# Mutating a helical minibinder against a Solirubrobacter TfoX-like protein

The binder covered a surface of strands and loops on the TfoX-like protein from Solirubrobacter, where a patch of phenylalanines and methionines lay within a rim rich in lysine and arginine.

Target sequence: MAYDERVAERVRELIAVRPDVVEKRMFGGLGWMLRGNMAVGAMSTGGLLVRVEPEEVEALIREPHVGTFGREGSKPMKGFVVVEPDGLSEAEFADWVDRGCDRALSLPAK

The starting binder had 67 residues, with two helices joined by a loop.

Starting sequence: SLEELLRRFREFLEEFRRQFREFIEDARSGQGGEDSEDAVTDEEIENLFLYMFPLQLRAFIQEVANQ

Predicted complex (target, then binder):
Amino acid sequence: MAYDERVAERVRELIAVRPDVVEKRMFGGLGWMLRGNMAVGAMSTGGLLVRVEPEEVEALIREPHVGTFGREGSKPMKGFVVVEPDGLSEAEFADWVDRGCDRALSLPAK
Amino acid sequence: SLEELLRRFREFLEEFRRQFREFIEDARSGQGGEDSEDAVTDEEIENLFLYMFPLQLRAFIQEVANQ
């Protein structure tokens, strides 16, 4: 499946320091798994898919460059947001990657 | 040839089905069981499919057209 290689390179640089990361082709892009749970993804659209607490989605999508994961105008997938990286500093992008990784690590290992 | 195109399309469909199922299974493991208020619902799954499948199909078509 297609994915945005520039976004993927940025994620790889940030995630390289973590042990036991598995990079895996996913529908819609490239995903990074921590202990069997998806943390973040590089989407074919150029977005960064970030795993979050289901309850956090409504608050997070109020932030600039953050939207839902799913069809516009319809009920979105809980537990995920899509972050548009073009408006983010490198530090902000890194913070989003860390947020997804922290969420994935909070889940039972698979 | 037509046979080659159909083979590539079938491979695309098989890959999408496998990857979509795997994503949904991963999402379910992090969001409670079927009876939980946080469970992934059929509506959410359908909406995600309707969002992602056209995007991936368009990408496949572009790859075919560029060869």

All structures and binding effects here were computed, so they are plausible estimates rather than measurements. Each design was compared with the parent sequence, the best one up to that point. Residues belong to the binder unless marked as the target's.

## Design 1

With Ala39→Phe + Asn47→Ser + Leu48→Tyr + Met52→Ile, predicted binding was greatly diminished. Phe39 in the loop and Ser47 in helix 2 kept hydrogen bonds to target Lys78 and Lys75, respectively, but the short serine lost target Ser74, and Ile52 lost target Gly28. Tyr48 met the same target residues as leucine (Phe27, Phe69 and Met77), possibly fitting its larger, more polar side chain poorly. No single cause was isolated.

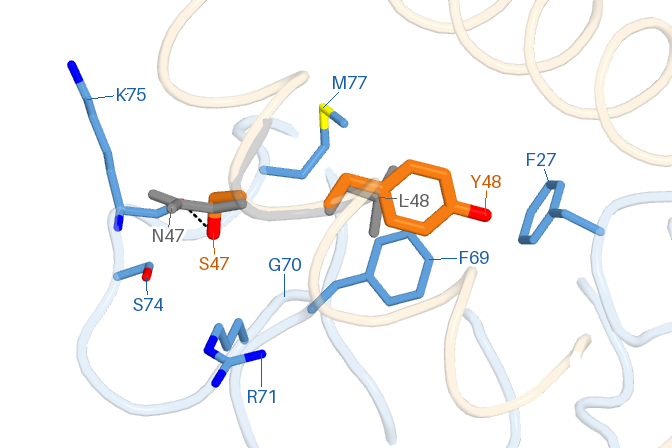
Leu48→Tyr and Asn47→Ser near target Phe27, Phe69, Ser74 and Met77, with old side chains gray, new ones orange and target residues blue. Here and below, any dashes link polar atoms that lie close in one sampled model; a bond that most other predictions lack is treated as absent in the text.

## Design 2

Against the parent sequence, the Glu22→Gln variant was predicted to bind more weakly. Glu22 in helix 1 had formed a salt bridge with target Lys24, which the neutral glutamine only grazed. The hydrogen bond from Asp26 to target Met38 also disappeared. Since glutamate and glutamine are similar in size, the charge probably mattered.

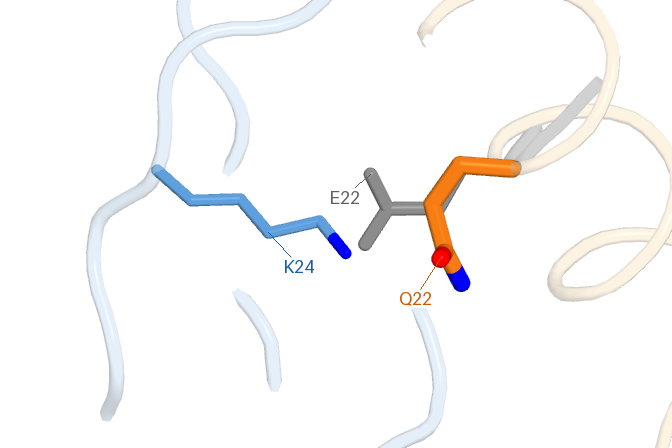
Glu22→Gln beside target Lys24.

## Design 3

Of the parent sequence and the Phe12→Leu + Phe16→Lys + Asp38→Trp + Glu44→Gln variant, the better predicted binder was the parent, by far. In helix 1, Leu12 lost target Met1, and Lys16 put a charged side chain against target Phe27 where an aromatic ring had been. Gln44 gave up salt bridges to target Lys75 and Lys78. New packing of Trp38 against target Pro54 and Glu55 apparently could not compensate.

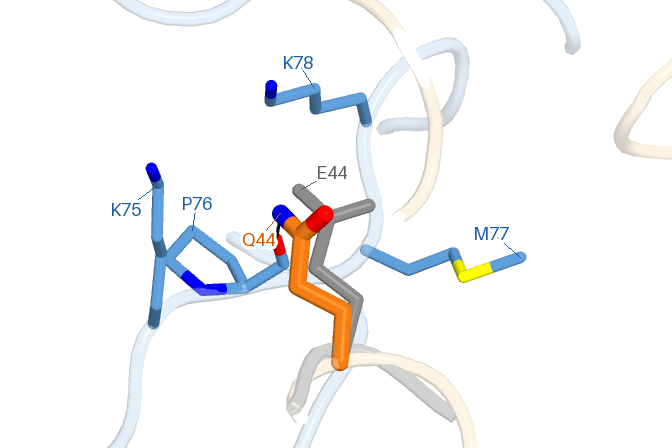
Glu44→Gln beside target Lys75, Pro76, Met77 and Lys78.

## Design 4

Gln19→Phe + Phe23→Ile + Asp38→Leu + Leu55→Tyr seemed to hurt predicted binding severely. Phe23 in helix 1 had nestled among target Met26, Phe27, Met38, Leu49, Phe69 and Phe80. The smaller isoleucine hardly reached this patch, which may explain why the binder shifted. Phe19 could not make glutamine's hydrogen bond to the backbone of target Phe27, and neither Leu38 nor Tyr55 found a lasting partner.

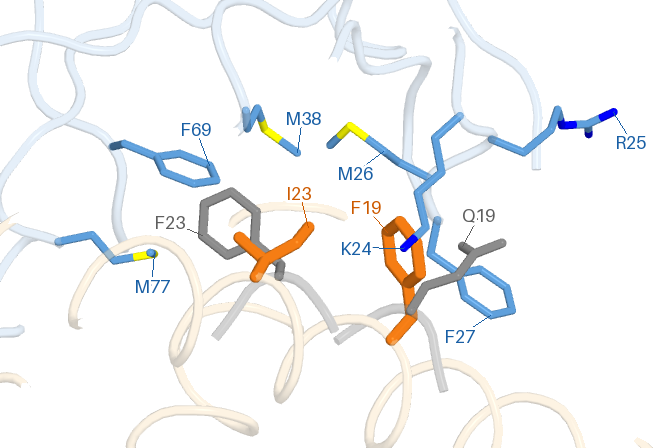
Phe23→Ile and Gln19→Phe near target Met26, Phe27, Met38 and Phe69.

## Design 5

As for Glu37→Lys, the binder was expected to bind about as well as before, and the mutation was not kept. Either side chain at this loop position only brushed target Lys78, presumably too lightly for the charge reversal to count.

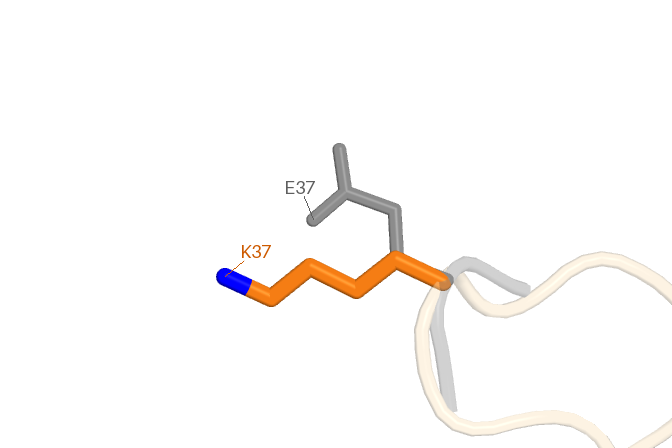
Glu37→Lys, with no target residue near enough to be drawn.

## Design 6

With Phe16→Tyr + Phe23→Leu + Leu48→Glu + Tyr51→Gln, predicted binding fell sharply. The binder could not be placed reliably, so its new contacts were unknown. All four original residues had touched target Phe27, Phe69 or both. Removing rings and adding a charge there plausibly undermined the hydrophobic center of the interface.

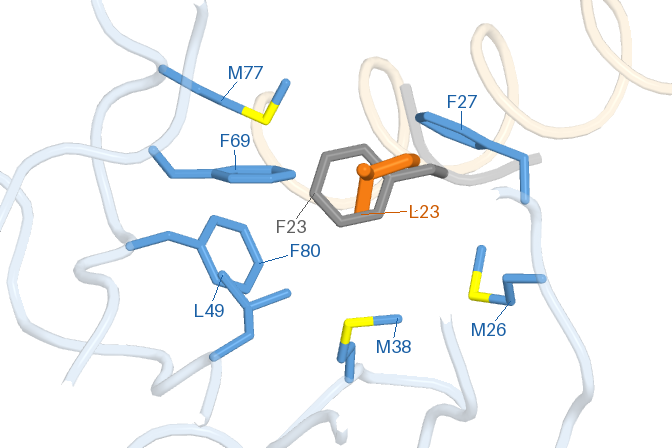
Phe23→Leu with target Met26, Phe27, Met38, Phe69 and Phe80.

## Design 7

The Asp26→Ile variant and the parent sequence were predicted to bind about equally, so aspartate stayed. This helix 1 residue had formed salt bridges with target Arg51 and Lys110 and a hydrogen bond to the backbone of target Met38. Isoleucine kept only the main-chain bond to target Arg51 but leaned on target Met33 and Met38. Hydrophobic packing seemingly made up for the polar losses.

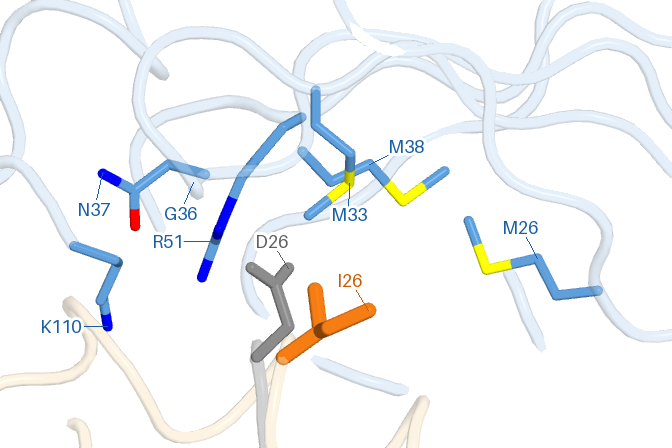
Asp26→Ile among target Met33, Met38, Arg51 and Lys110.

## Design 8

Between the parent sequence and the Met52→Leu variant, the better predicted binder was the variant, which became the new parent. In helix 2, methionine had touched target Phe27 and Gly28, whereas leucine lay against both target Phe27 and Phe69. Its compact, branched shape may have suited those rings better. Leu55 also reached target Thr45 and Gln56 bonded to the backbone of target Gly28, although Leu48 lost target Phe27.

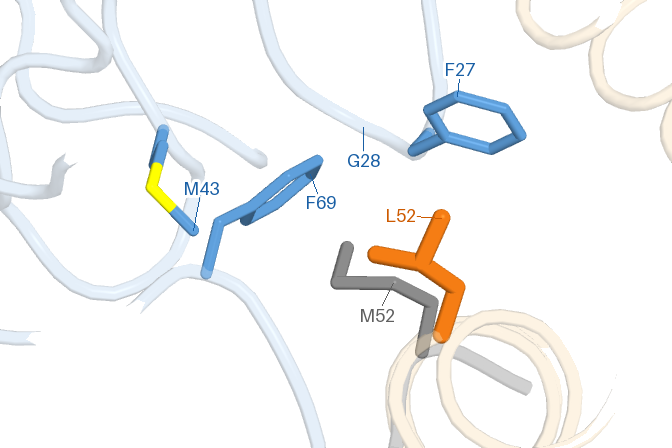
Met52→Leu near target Phe27, Gly28, Met43 and Phe69.

## Design 9

Phe16→Leu + Gln19→Arg + Glu22→Pro + Asn47→Glu appeared to do great harm to modelled binding. Leu16 and Arg19 still touched target Phe27, and Glu47 gained a salt bridge with target Arg71. Pro22, however, lost the salt bridge to target Lys24, and neighboring Phe23 lost target Phe80. Proline lacks the backbone hydrogen that helices rely on, so it may also have distorted helix 1.

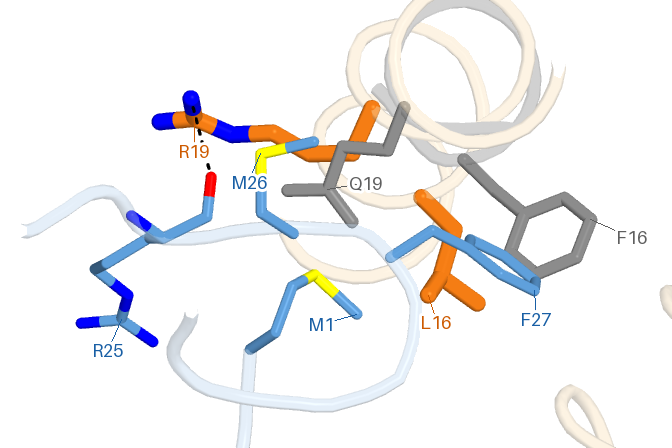
Gln19→Arg and Phe16→Leu near target Met1, Arg25, Met26 and Phe27.

## Design 10

After Val40→Thr + Glu43→Lys + Leu48→Phe + Leu52→Tyr, the binder ended up with far worse predicted binding. Thr40 stayed on target Met77, but Lys43 left target Lys75, perhaps through charge repulsion. Both new rings reached target Phe27 and Phe69, while Tyr51 lost target Met43 and Phe69, and Leu55 lost target Thr45. The added bulk may have crowded this face of helix 2.

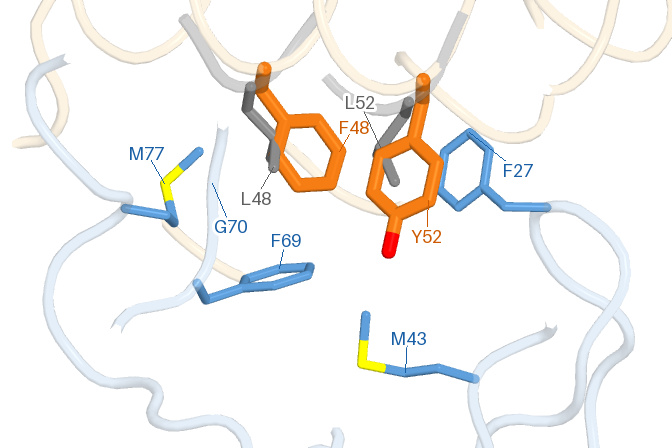
Leu48→Phe and Leu52→Tyr near target Phe27, Met43, Phe69 and Met77.

## Design 11

In the Gln19→Phe + Phe23→His + Ile24→Leu + Ala27→Phe mutant, computed binding was much diminished. His23 retained only target Met26 and Phe27, while the binder's new Phe27 took over the hydrophobic patch from one helical turn away. Phe19 spread onto target Met1 and Arg25, and Leu24 made little contact. Asp26 lost its salt bridges, suggesting that relocating the ring disturbed its polar surroundings.

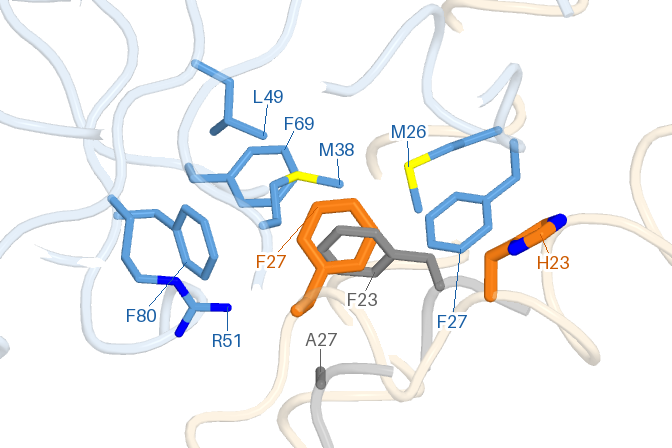
Phe23→His and Ala27→Phe near target Met26, Phe27, Phe69 and Phe80, with the old binder laid onto the new pose.

## Design 12

Set against the parent sequence, the Asp38→Gln variant had much the same predicted affinity and was not retained. Glutamine stayed against target Pro54 and removed a negative charge near target Glu55. That repulsion was perhaps mild, or its relief was offset by Leu55 losing target Thr45.

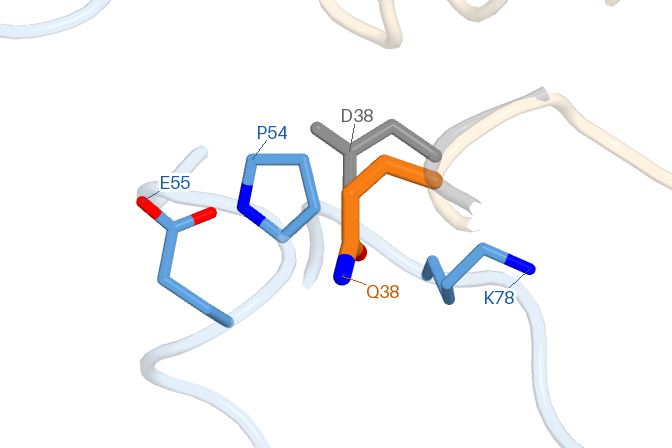
Asp38→Gln near target Pro54, Glu55 and Lys78.

## Design 13

Of the parent sequence and the Ser29→Phe + Val40→Trp + Tyr51→Ser + Gln56→Tyr variant, the prediction favored the parent. Tyr51 had covered target Met43, Phe69, Gly70 and Arg71, of which serine reached only the last. Phe29 and Tyr56 lost hydrogen bonds to target Lys110 and Gly28, respectively. Together these losses probably outweighed the new contacts of Trp40 with target Phe80 and Lys78.

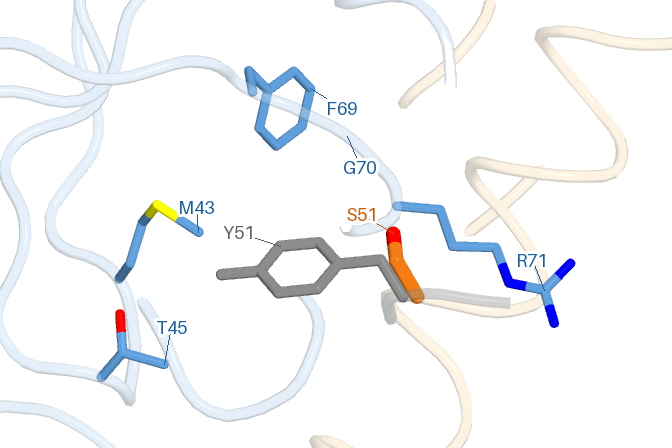
Tyr51→Ser near target Met43, Phe69, Gly70 and Arg71.

## Design 14

Glu44→Gln seemed not to matter for predicted binding, and glutamate stayed. This helix 2 position exchanged salt bridges with target Lys75 and Lys78 for a hydrogen bond to the backbone of target Pro76. Exposed salt bridges often contribute little because water competes for the charges. This mutation alone was therefore unlikely to explain design 3.

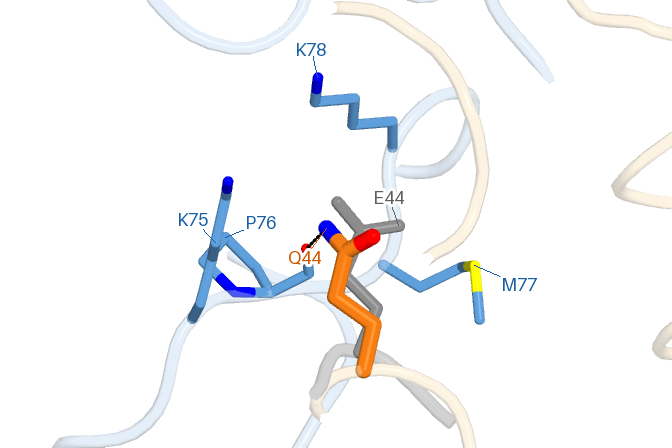
Glu44→Gln alongside target Lys75, Pro76 and Lys78.

## Design 15

As for Phe23→Asn + Asp26→Pro + Leu50→Arg + Leu52→Met, the binder was expected to bind far worse. Its pose shifted, and Asn23 bonded to target Lys24 and Met38 without replacing the ring's broad packing. Pro26 lost aspartate's salt bridges, Arg50 brought positive charge near target Arg71, and Met52 undid the earlier improvement. Any of these could have contributed.

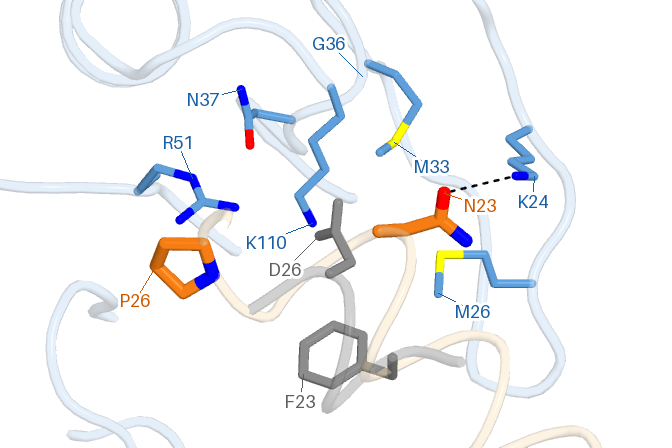
Phe23→Asn and Asp26→Pro near target Lys24, Met33, Arg51 and Lys110, with the old binder laid onto the new pose.

## Design 16

With Gln56→Asn, predicted binding was preserved, and the parent sequence stood. The shorter amide in helix 2 still rested on target Phe27 and bonded to the backbone of target Gly28. An added bond to the backbone of target Phe27 brought no evident benefit, so either amide seemed adequate.

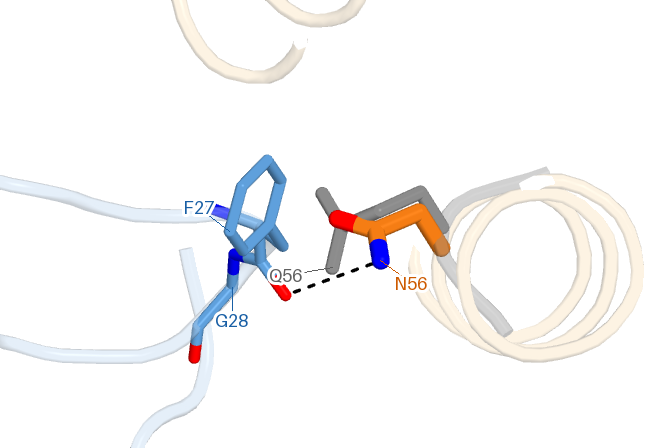
Gln56→Asn beside target Phe27 and Gly28.

## Design 17

Compared with the parent sequence, the Gln31→Asn + Asp38→Tyr + Val40→Ile + Arg58→Lys variant was predicted to bind more tightly, and all four mutations were carried forward. Asn31, at the end of helix 1, kept the hydrogen bond to the backbone of target Lys78 and added packing against target Pro54 and Lys78. In the loop, Tyr38 replaced a negative charge near target Glu55 with a ring lying against target Pro54, Glu55 and Lys78. Ile40 stayed on target Met77, and position 58 remained disengaged. Charge removal alone had done little in design 12, so better packing was a likelier explanation, though no mutation could be credited individually.

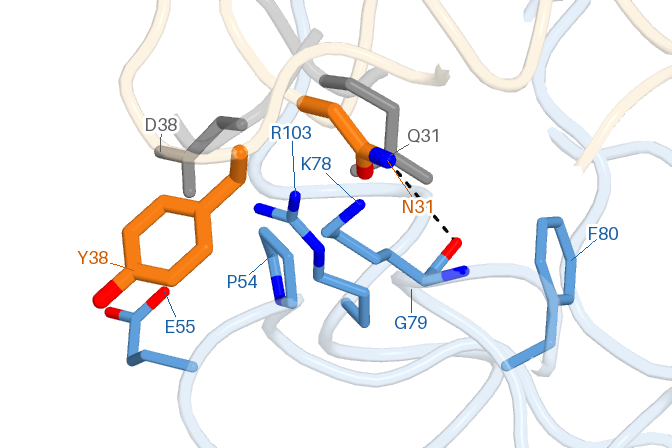
Gln31→Asn and Asp38→Tyr near target Pro54, Glu55 and Lys78.

## Design 18

Between the parent sequence and the Phe16→Met + Ala39→Ile + Leu50→Val + Gln62→Arg variant, the parent was much the better predicted binder. Met16, Ile39 and Val50 kept their respective target partners, Phe27, Lys78 and Arg71, while Arg62 lost a glancing contact with target Ala2. Phe23 slipped off target Phe27 but regained target Met26. These modest changes did not explain so large a drop.

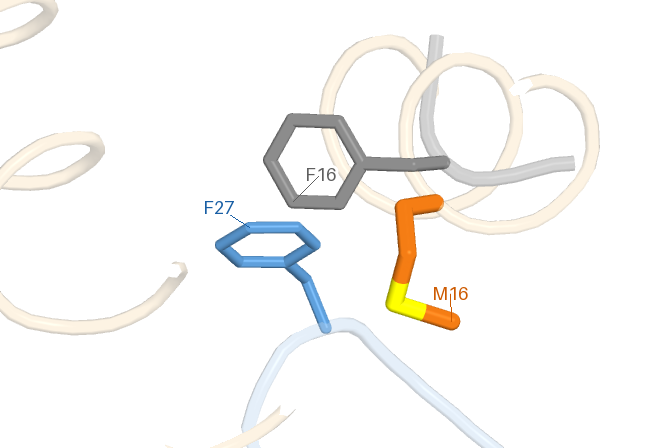
Phe16→Met beside target Phe27.

## Design 19

Ala27→Val appeared to make no difference to computed binding and was not adopted. The larger side chain reached target Met77 from helix 1, but Ala39 lost its backbone bond to target Lys78, and Glu44 lost packing against target Lys75 and Lys78. Gain and losses may have cancelled.

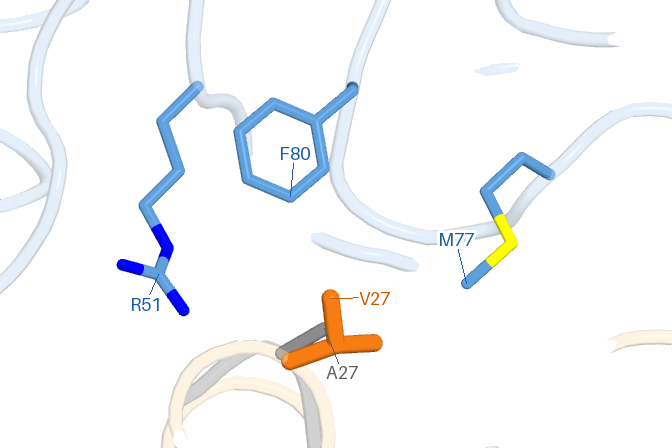
Ala27→Val near target Arg51, Met77 and Phe80.

## What this target wants from a binder

Design 17 was the best overall, with far better predicted binding than the start. It carried Gln31→Asn + Asp38→Tyr + Val40→Ile + Met52→Leu + Arg58→Lys.

Final sequence: SLEELLRRFREFLEEFRRQFREFIEDARSGNGGEDSEYAITDEEIENLFLYLFPLQLKAFIQEVANQ

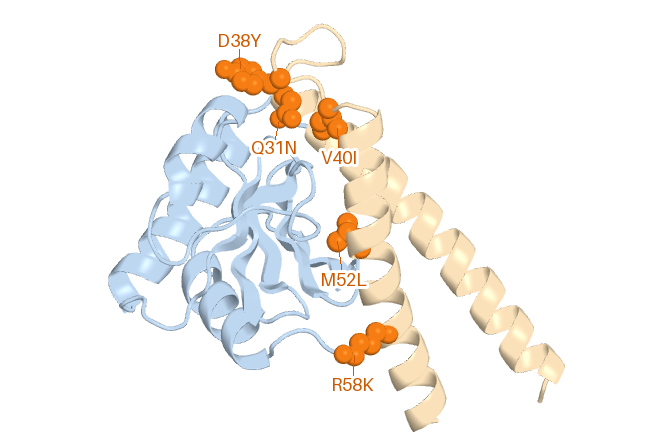
The final complex, with the target pale blue, the binder pale orange and side chains that differ from the start as orange spheres.

The predictions favored a closely fitted hydrophobic face over target Phe27 and Phe69, built from Phe16, Phe20 and Phe23 in helix 1 and Leu48, Tyr51 and Leu52 in helix 2. Leucine over methionine at 52 was the only gain traced to one mutation. Every design that replaced Phe16, Phe23, Leu48 or Tyr51 fared worse, although each carried other mutations too.

At the rim, the predictions favored a negative charge at 22, facing target Lys24. They also favored, as a group, a short amide at 31, an aromatic ring at 38 and a branched hydrophobic residue at 40, around target Pro54, Met77 and Lys78. Positions 26, 27, 37, 44 and 56 each tolerated a substitution, so not every salt bridge was needed.

The combined mutations suggested avoiding charged or small polar residues on the hydrophobic face, larger rings at 48 and 52, proline within helix 1, and positive charges facing target Arg71 or Lys75.